The surface that the binder covered was mostly helical, a strip of leucine, isoleucine, valine, methionine and alanine side chains bordered by charged ones. It belonged to a plasmid stabilization protein from Pseudomonadota, with this sequence: MRLVQWSNDALDDLEKQIVHIAMDNATAARQVAKRIRETGDALKEFATGRPGRVSGTYEKSVNRLPYIIVYALNDGDTVLTILRVVHTARNWPEDDWPER

The starting design was a 77-residue minibinder: SLRRLAREFLSFLFRRYRGHFRHGLPPPSREEVDATFDEFMARRAAAGHHHHHHHYHRRDLRAMKDFVIDFFLGLFQ

Computed backbone of the complex, before any changes:
């Protein structure tokens, strides 16, 4: 198993996504937060993401939700760093792919 | 507006307690988060938010605070 750590940028992304939803639907916001954390934590055992749009990154879709976890593996694949949590723009609420 | 204040307070809670989310730790106590609300309001006053001279009814402010805290603590379940 590898160590999973969340970057400050990823935690900031999570905050933005959840605060945005919570003002309109607290139950949905709670479910989204839980699912994103579970998806990221699961990468410690199986890093099942696909090669990301940015060279050197990988992307894991959060099942049934319009979110992608962007991560990188460090030397030796012993540490997985979650870099961003991004909202997919085209199939869900408005936000575009954020700058990195 | 009271909705904007709620959003700002929730964001403040996320920043204050981000380690709890990162590591899956138990939530802070309700008493601790109540004190954090007082700190949040004090920081807003000190930052010169003079443009927000809106009178919030005390009952409405308390209801907003309780709603946000309950939501935030619920994220840990």
């Amino acid at each position: 198993m590898r160590l999973v750590q969340w970057s400050n940028d990823a935690l900031d992304d999570l905050e933005k996504q959840i605060v945005h939803i919570a003002m309109d639907n607290a139950t949905a916001a709670r479910q989204v937060a839980k699912r994103i954390r579970e998806t990221g934590d699961a990468l410690k055992e199986f890093a099942t993401g696909r090669p990301g749009r940015v060279s050197g990154t990988y992307e894991k879709s959060v099942n049934r939700l319009p979110y992608i976890i962007v991560y990188a593996l460090n030397d030796g694949d012993t540490v997985l760093t979650i870099l961003r949590v991004v909202h997919t723009a085209r199939n869900w609420p408005e936000d575009d792919w954020p700058e990195r | 507006s009271l909705r904007r204040l709620a959003r700002e307070f929730l964001s403040f809670l996320f920043r204050r307690y981000r380690g709890h989310f990162r590591h899956g730790l138990p939530p802070p106590s309700r008493e601790e988060v109540d004190a954090t609300f007082d700190e949040f309001m004090a920081r807003r006053a000190a930052a010169g938010h003079h443009h927000h001279h809106h009178h919030y009814h005390r009952r409405d402010l308390r209801a907003m605070k309780d709603f946000v805290i309950d939501f935030f603590l619920g994220l840990f379940q």

Every structure and binding effect here was inferred by computation, and none was observed. Each variant was made from the incumbent, the best design so far, and its changes were kept only if predicted binding improved.

We begin with glycine in place of the binder's Arg18: probably a worse binder, by the prediction. From helix 1, the arginine had hydrogen-bonded to the target's Asn8, rested on Leu11 and formed a salt bridge with Asp12. Glycine had no side chain to do any of this, and no reliable bound arrangement emerged.

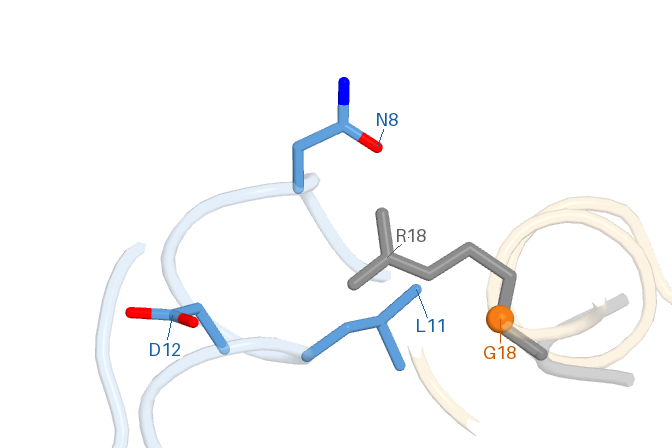
Glycine in place of Arg18, with the old residue gray, the new one orange, and the target's Asn8, Leu11 and Asp12 blue. These views use one predicted model apiece and draw its polar contacts as dashes; some don't hold up in repeat predictions, and the text doesn't count them.

With glutamate in place of Arg3, glutamine in place of Ser11 and lysine in place of Arg18, the binder was predicted to hold more loosely. The old residues had paired with the target's Asp24, Glu15 and Asp12, respectively. Glutamate may have repelled the first of those acids, but the complex was too uncertain to single out one change.

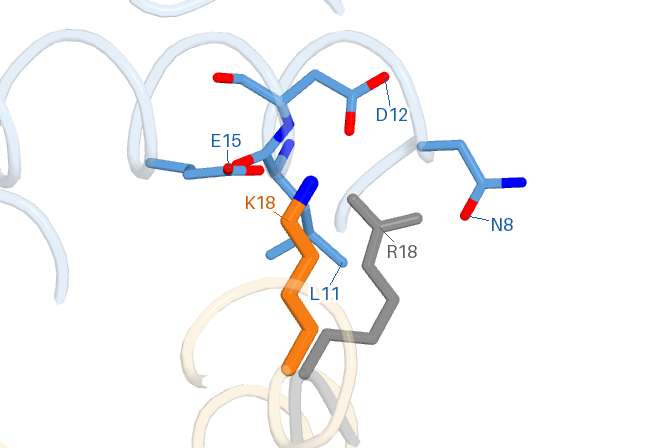
Lysine in place of Arg18, overlaid on the earlier pose, near the target's Asn8, Leu11, Asp12 and Glu15.

Benchmarked against the incumbent, aspartate in place of Phe71 ranked lower for predicted binding. The ring, on helix 3, had covered the target's Ile18, Ala22, Ala26 and Ala29. Burying a charge there was presumably costly, and the binder found no convincing position.

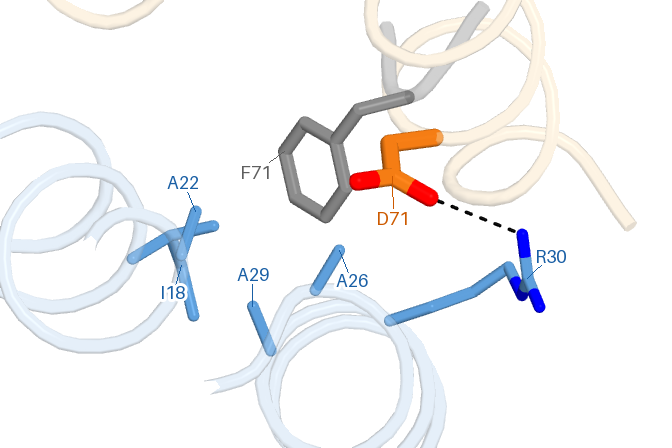
Aspartate in place of Phe71, near the target's Ile18, Ala22, Ala26 and Ala29.

Next came tyrosine in place of Phe21, arginine in place of Gly24 and methionine in place of Phe71: probably a better binder, as modelled. Binder positions 21 and 24 had lacked lasting contacts. Now the tyrosine lay against the target's Leu11, Leu14 and Arg37, while the loop arginine formed a salt bridge with the target's Asp41, despite leaning on positively charged Arg37. Methionine kept the target's three alanines and traded Ile18 for Arg30. The wider footprint plausibly helped, and all three changes went forward.

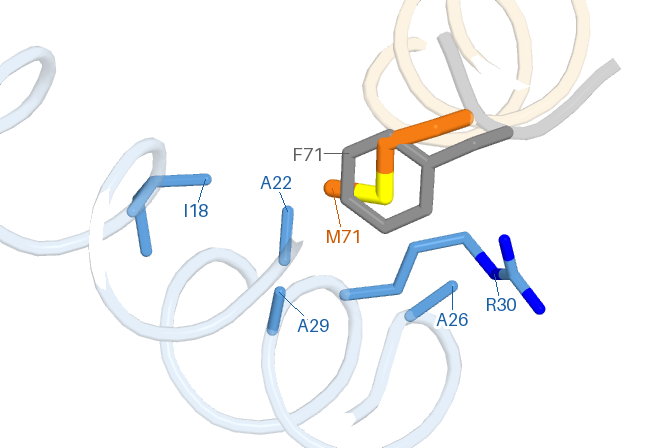
Methionine in place of Phe71, beside the target's Ile18, Ala22, Ala26, Ala29 and Arg30.

Once it carried lysine in place of both Phe14 and Arg15, and tyrosine in place of Leu75, the binder was expected to bind far more loosely. The phenylalanine had covered the target's Glu15 and Ile18, the arginine had grazed Glu15, and the leucine had met Arg30. No dependable complex formed, perhaps because a charge had replaced a nonpolar contact.

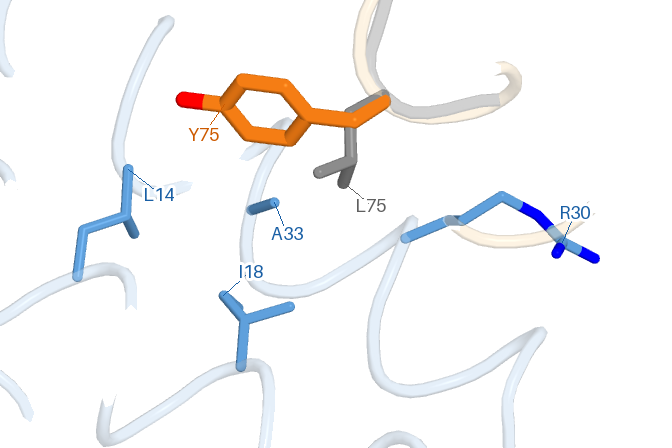
Tyrosine in place of Leu75, superimposed on the earlier pose, near the target's Arg30 and Ala33.

Set against the incumbent, glycine in place of Ala6 ranked far higher for predicted binding, and was kept. Both residues only brushed the target's Met23, so local contacts did not explain the gain. Elsewhere, the binder's Arg22 gained a backbone hydrogen bond to the target's Arg37, and the binder's Phe67 settled onto the target's Ala22 and Met23. Removing a methyl group may have let the helices sit differently.

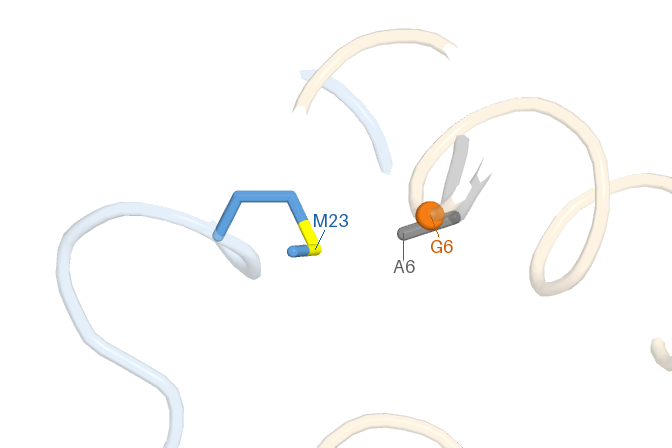
Glycine in place of Ala6, beside the target's Met23.

Then came lysine in place of Leu10, histidine in place of Ser11 and threonine in place of Arg15: a far worse binder, the prediction suggested. The leucine had covered the target's Val19, and the serine had hydrogen-bonded to Glu15. Added charge and bulk may have spoiled that fit, though the new geometry remained unresolved.

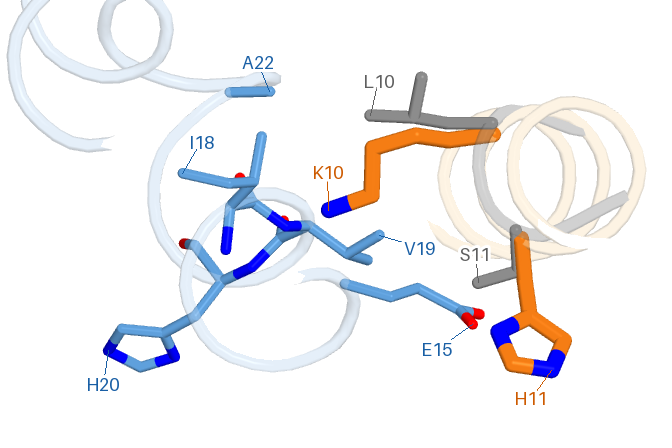
Lysine in place of Leu10 and histidine in place of Ser11, overlaid on the earlier pose, near the target's Glu15 and Val19.

Given phenylalanine in place of both Arg18 and Leu75, and leucine in place of Phe67, the binder was predicted to grip far more weakly. It could not be placed reliably. A ring could not reproduce the arginine's salt bridges to the target's Asp12 and Glu15, and the other changes may have disturbed packing along the target's Ala22, Met23, Ala26 and Arg30.

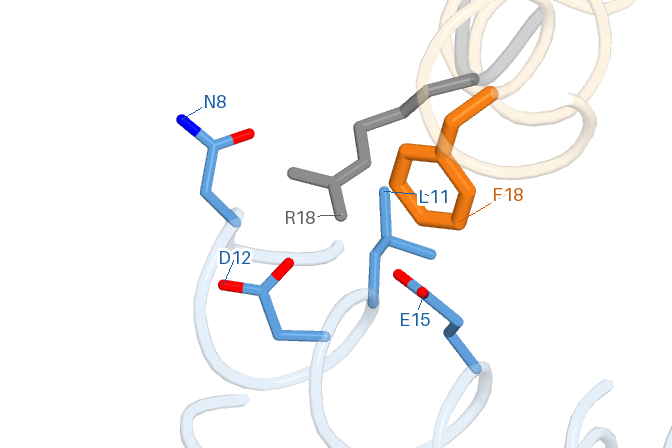
Phenylalanine in place of Arg18, set on the earlier pose, near the target's Leu11, Asp12 and Glu15.

Compared with the incumbent, lysine in place of Leu10, proline in place of Phe67 and asparagine in place of Asp70 ranked far lower for computed binding. No clear binding mode survived. Lysine brought charge toward the target's Val19, while proline removed a contacting ring and may have kinked helix 3. The aspartate had only skimmed the target's Arg30.

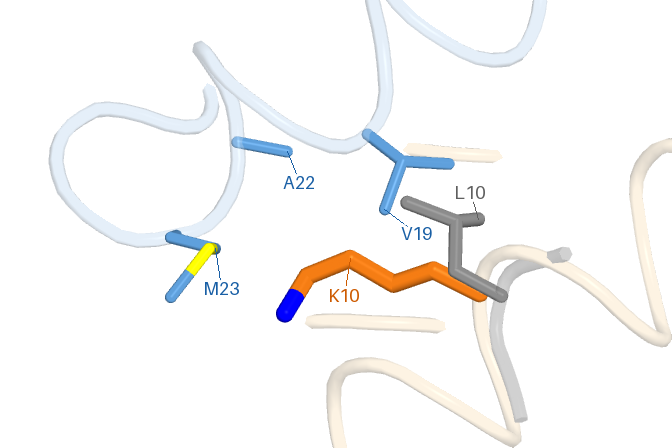
Lysine in place of Leu10, near the target's Val19, Ala22 and Met23.

Now take lysine in place of both Arg3 and Arg7, with methionine in place of Phe14: probably a better binder, as computed. The binder's Lys3 kept the salt bridge to the target's Asp24 and added packing against Met23. The other lysine still met the target's Val19, and methionine still covered Glu15 and Ile18. The binder's Arg15 also came to rest on the target's Glu15. These changes preserved charge and nonpolar character, perhaps refining the fit, and the variant became the incumbent.

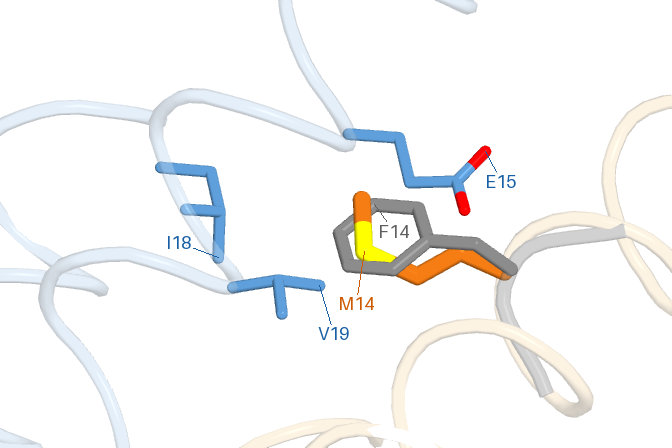
Methionine in place of Phe14, beside the target's Glu15, Ile18 and Val19.

With phenylalanine in place of Arg24, the binder's modelled hold became far looser. The ring lay against the target's Arg37 and Asp41 but could form no salt bridge, suggesting that this loop position needed charge pairing more than bulk.

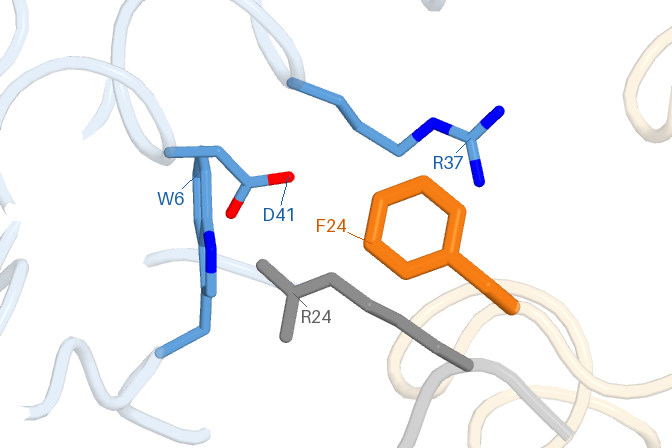
Phenylalanine in place of Arg24, near the target's Trp6, Arg37 and Asp41.

Against the incumbent, leucine in place of Tyr21, tyrosine in place of Phe37 and phenylalanine in place of Met71 ranked far lower for predicted binding. Leucine gave up the target's Leu11 and Leu14 and scarcely reached Arg37, while binder position 37 made no lasting contact either way. The phenylalanine regained the target's Ile18, but the binder's Ser11 and Arg15 let go of the target's Glu15. Those losses together may have outweighed the gain.

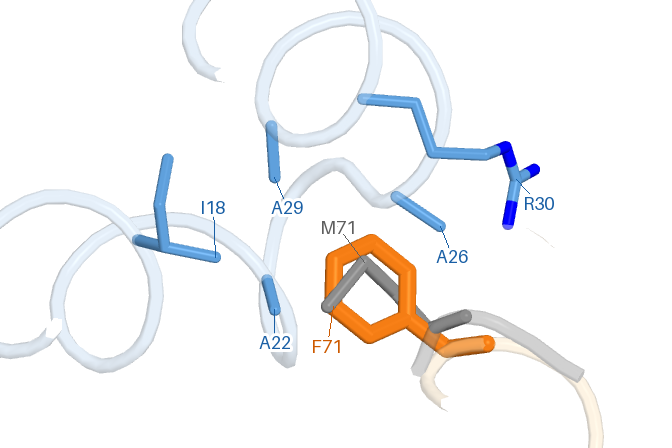
Phenylalanine in place of Met71, beside the target's Ile18, Ala22, Ala26, Ala29 and Arg30.

Next was leucine in place of both Met14 and Tyr21, with glutamine in place of Arg15: probably neutral for predicted binding, so the incumbent stayed. The binder's Leu14 still covered the target's Glu15 and Ile18, and its Leu21 retained only a backbone hydrogen bond to the target's Arg37. Binder positions 11 and 15 again lost their bonds to the target's Glu15, so the contacts did not readily explain the tie.

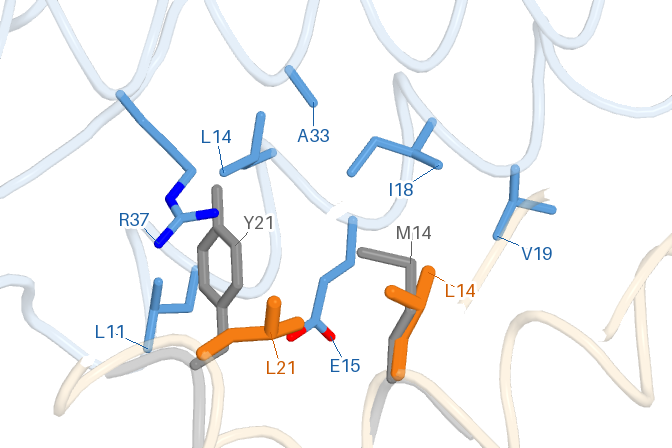
Leucine in place of Met14 and Tyr21, near the target's Leu11, Glu15, Ile18 and Arg37.

Once it had arginine in place of Lys7, methionine in place of Arg22 and leucine in place of Phe67, the binder was expected to bind more loosely. The new arginine added a salt bridge to the target's Asp24. Methionine, however, exchanged hydrogen bonds to the target's Trp6 backbone and Asn8 for packing, and leucine lost Ala26 and hardly reached Met23. Either loss could have contributed.

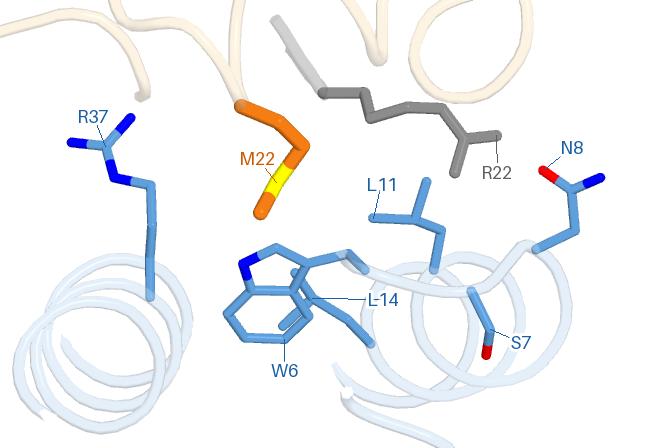
Methionine in place of Arg22, near the target's Trp6, Asn8, Leu11 and Arg37.

Benchmarked against the incumbent, asparagine in place of Leu10 ranked far lower for computed binding. The leucine had shielded the target's Val19, and the polar amide left no trustworthy complex. Consistent with both lysine variants at this position, that suggested a need for a nonpolar side chain.

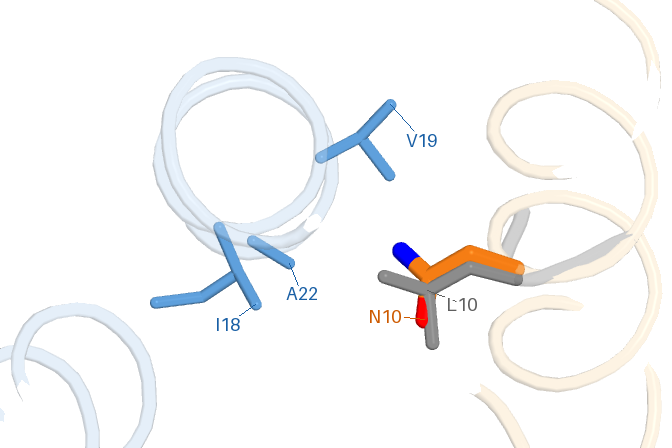
Asparagine in place of Leu10, overlaid on the earlier pose, near the target's Ile18, Val19 and Ala22.

Then came threonine in place of Arg18, glutamate in place of Tyr21 and serine in place of Arg24: by prediction, a far worse binder. These changes removed the charges paired with the target's Asp12, Glu15 and Asp41, and set an acid where a ring had covered Leu11 and Leu14. That may be why the binder's placement became uncertain.

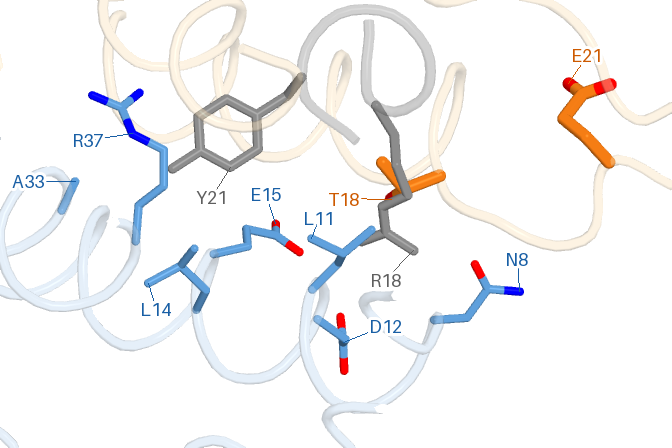
Threonine in place of Arg18 and glutamate in place of Tyr21, near the target's Leu11, Asp12, Leu14 and Arg37.

With phenylalanine in place of both Met14 and Met71, and leucine in place of Tyr21, the binder was predicted to hold less tightly. The rings added the target's Val19 and Ile18, but leucine merely grazed Arg37, and the binder's Ser11 and Arg15 released the target's Glu15. Extra aromatic contact apparently did not compensate.

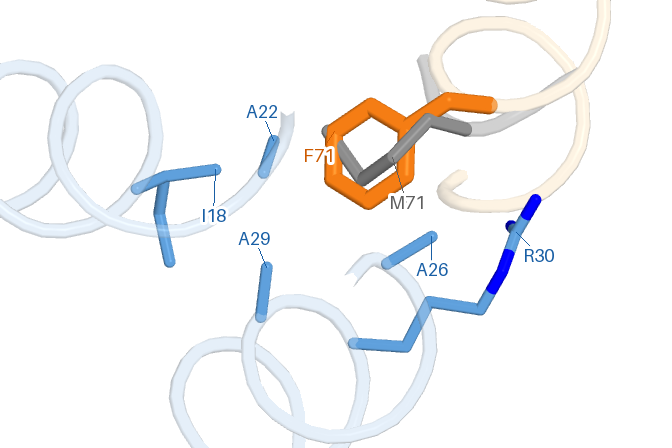
Phenylalanine in place of Met71, with the target's Ile18, Ala22, Ala26, Ala29 and Arg30.

Set beside the incumbent, asparagine in place of Arg15 ranked about equally for predicted binding, and was not kept. A hydrogen bond to the target's Glu15 replaced the salt bridge and packing, and seemed to suffice.

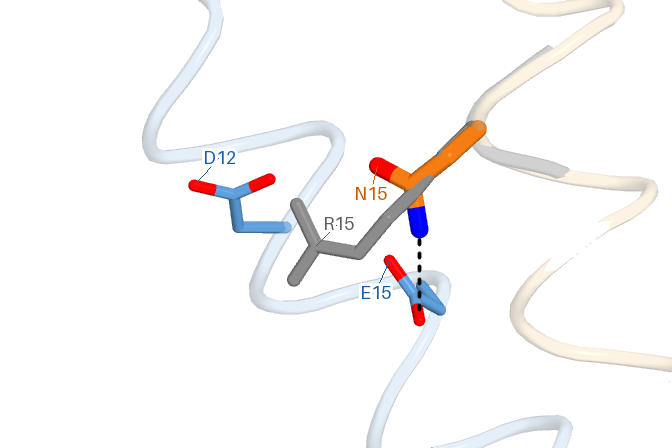
Asparagine in place of Arg15, near the target's Asp12 and Glu15.

The best design overall therefore carried Lys3, Gly6, Lys7, Met14, Tyr21, Arg24 and Met71. It had a confidently modelled interface and far better predicted binding than the start: SLKRLGKEFLSFLMRRYRGHYRHRLPPPSREEVDATFDEFMARRAAAGHHHHHHHYHRRDLRAMKDFVIDMFLGLFQ

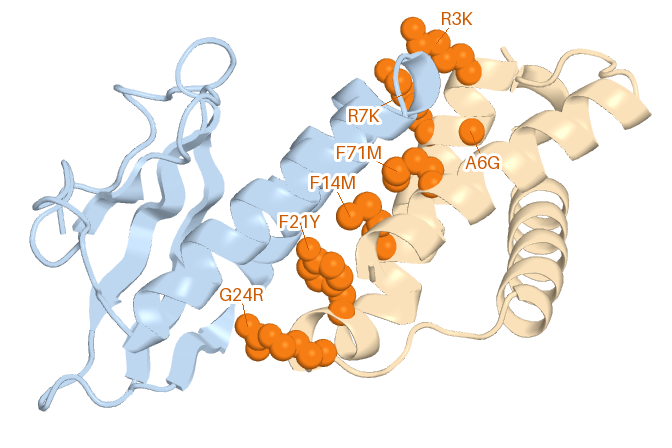
The final complex, with the target pale blue, the binder pale orange, and side chains differing from the start as orange spheres.

So what did this target want? At the centre, the predictions favored nonpolar cover: the binder's Leu10 on the target's Val19, its Met14 on the target's Ile18, and its Phe67 and Met71 across the target's Met23 and nearby alanines. Around that, they favored positive charge at binder positions 3, 18 and 24, facing the target's Asp24, Asp12 and Asp41, respectively. They preferred glycine to alanine at binder position 6 and tolerated a neutral hydrogen-bond donor at 15. The binder's Tyr21 over the target's leucines and its hydrogen-bonding Arg22 also belonged to the favored pattern, though, like positions 3, 14 and 67, they were only tested alongside other changes. The predictions argued against putting polar or charged groups on the nonpolar strip, and against removing the binder's arginines at 18 and 24.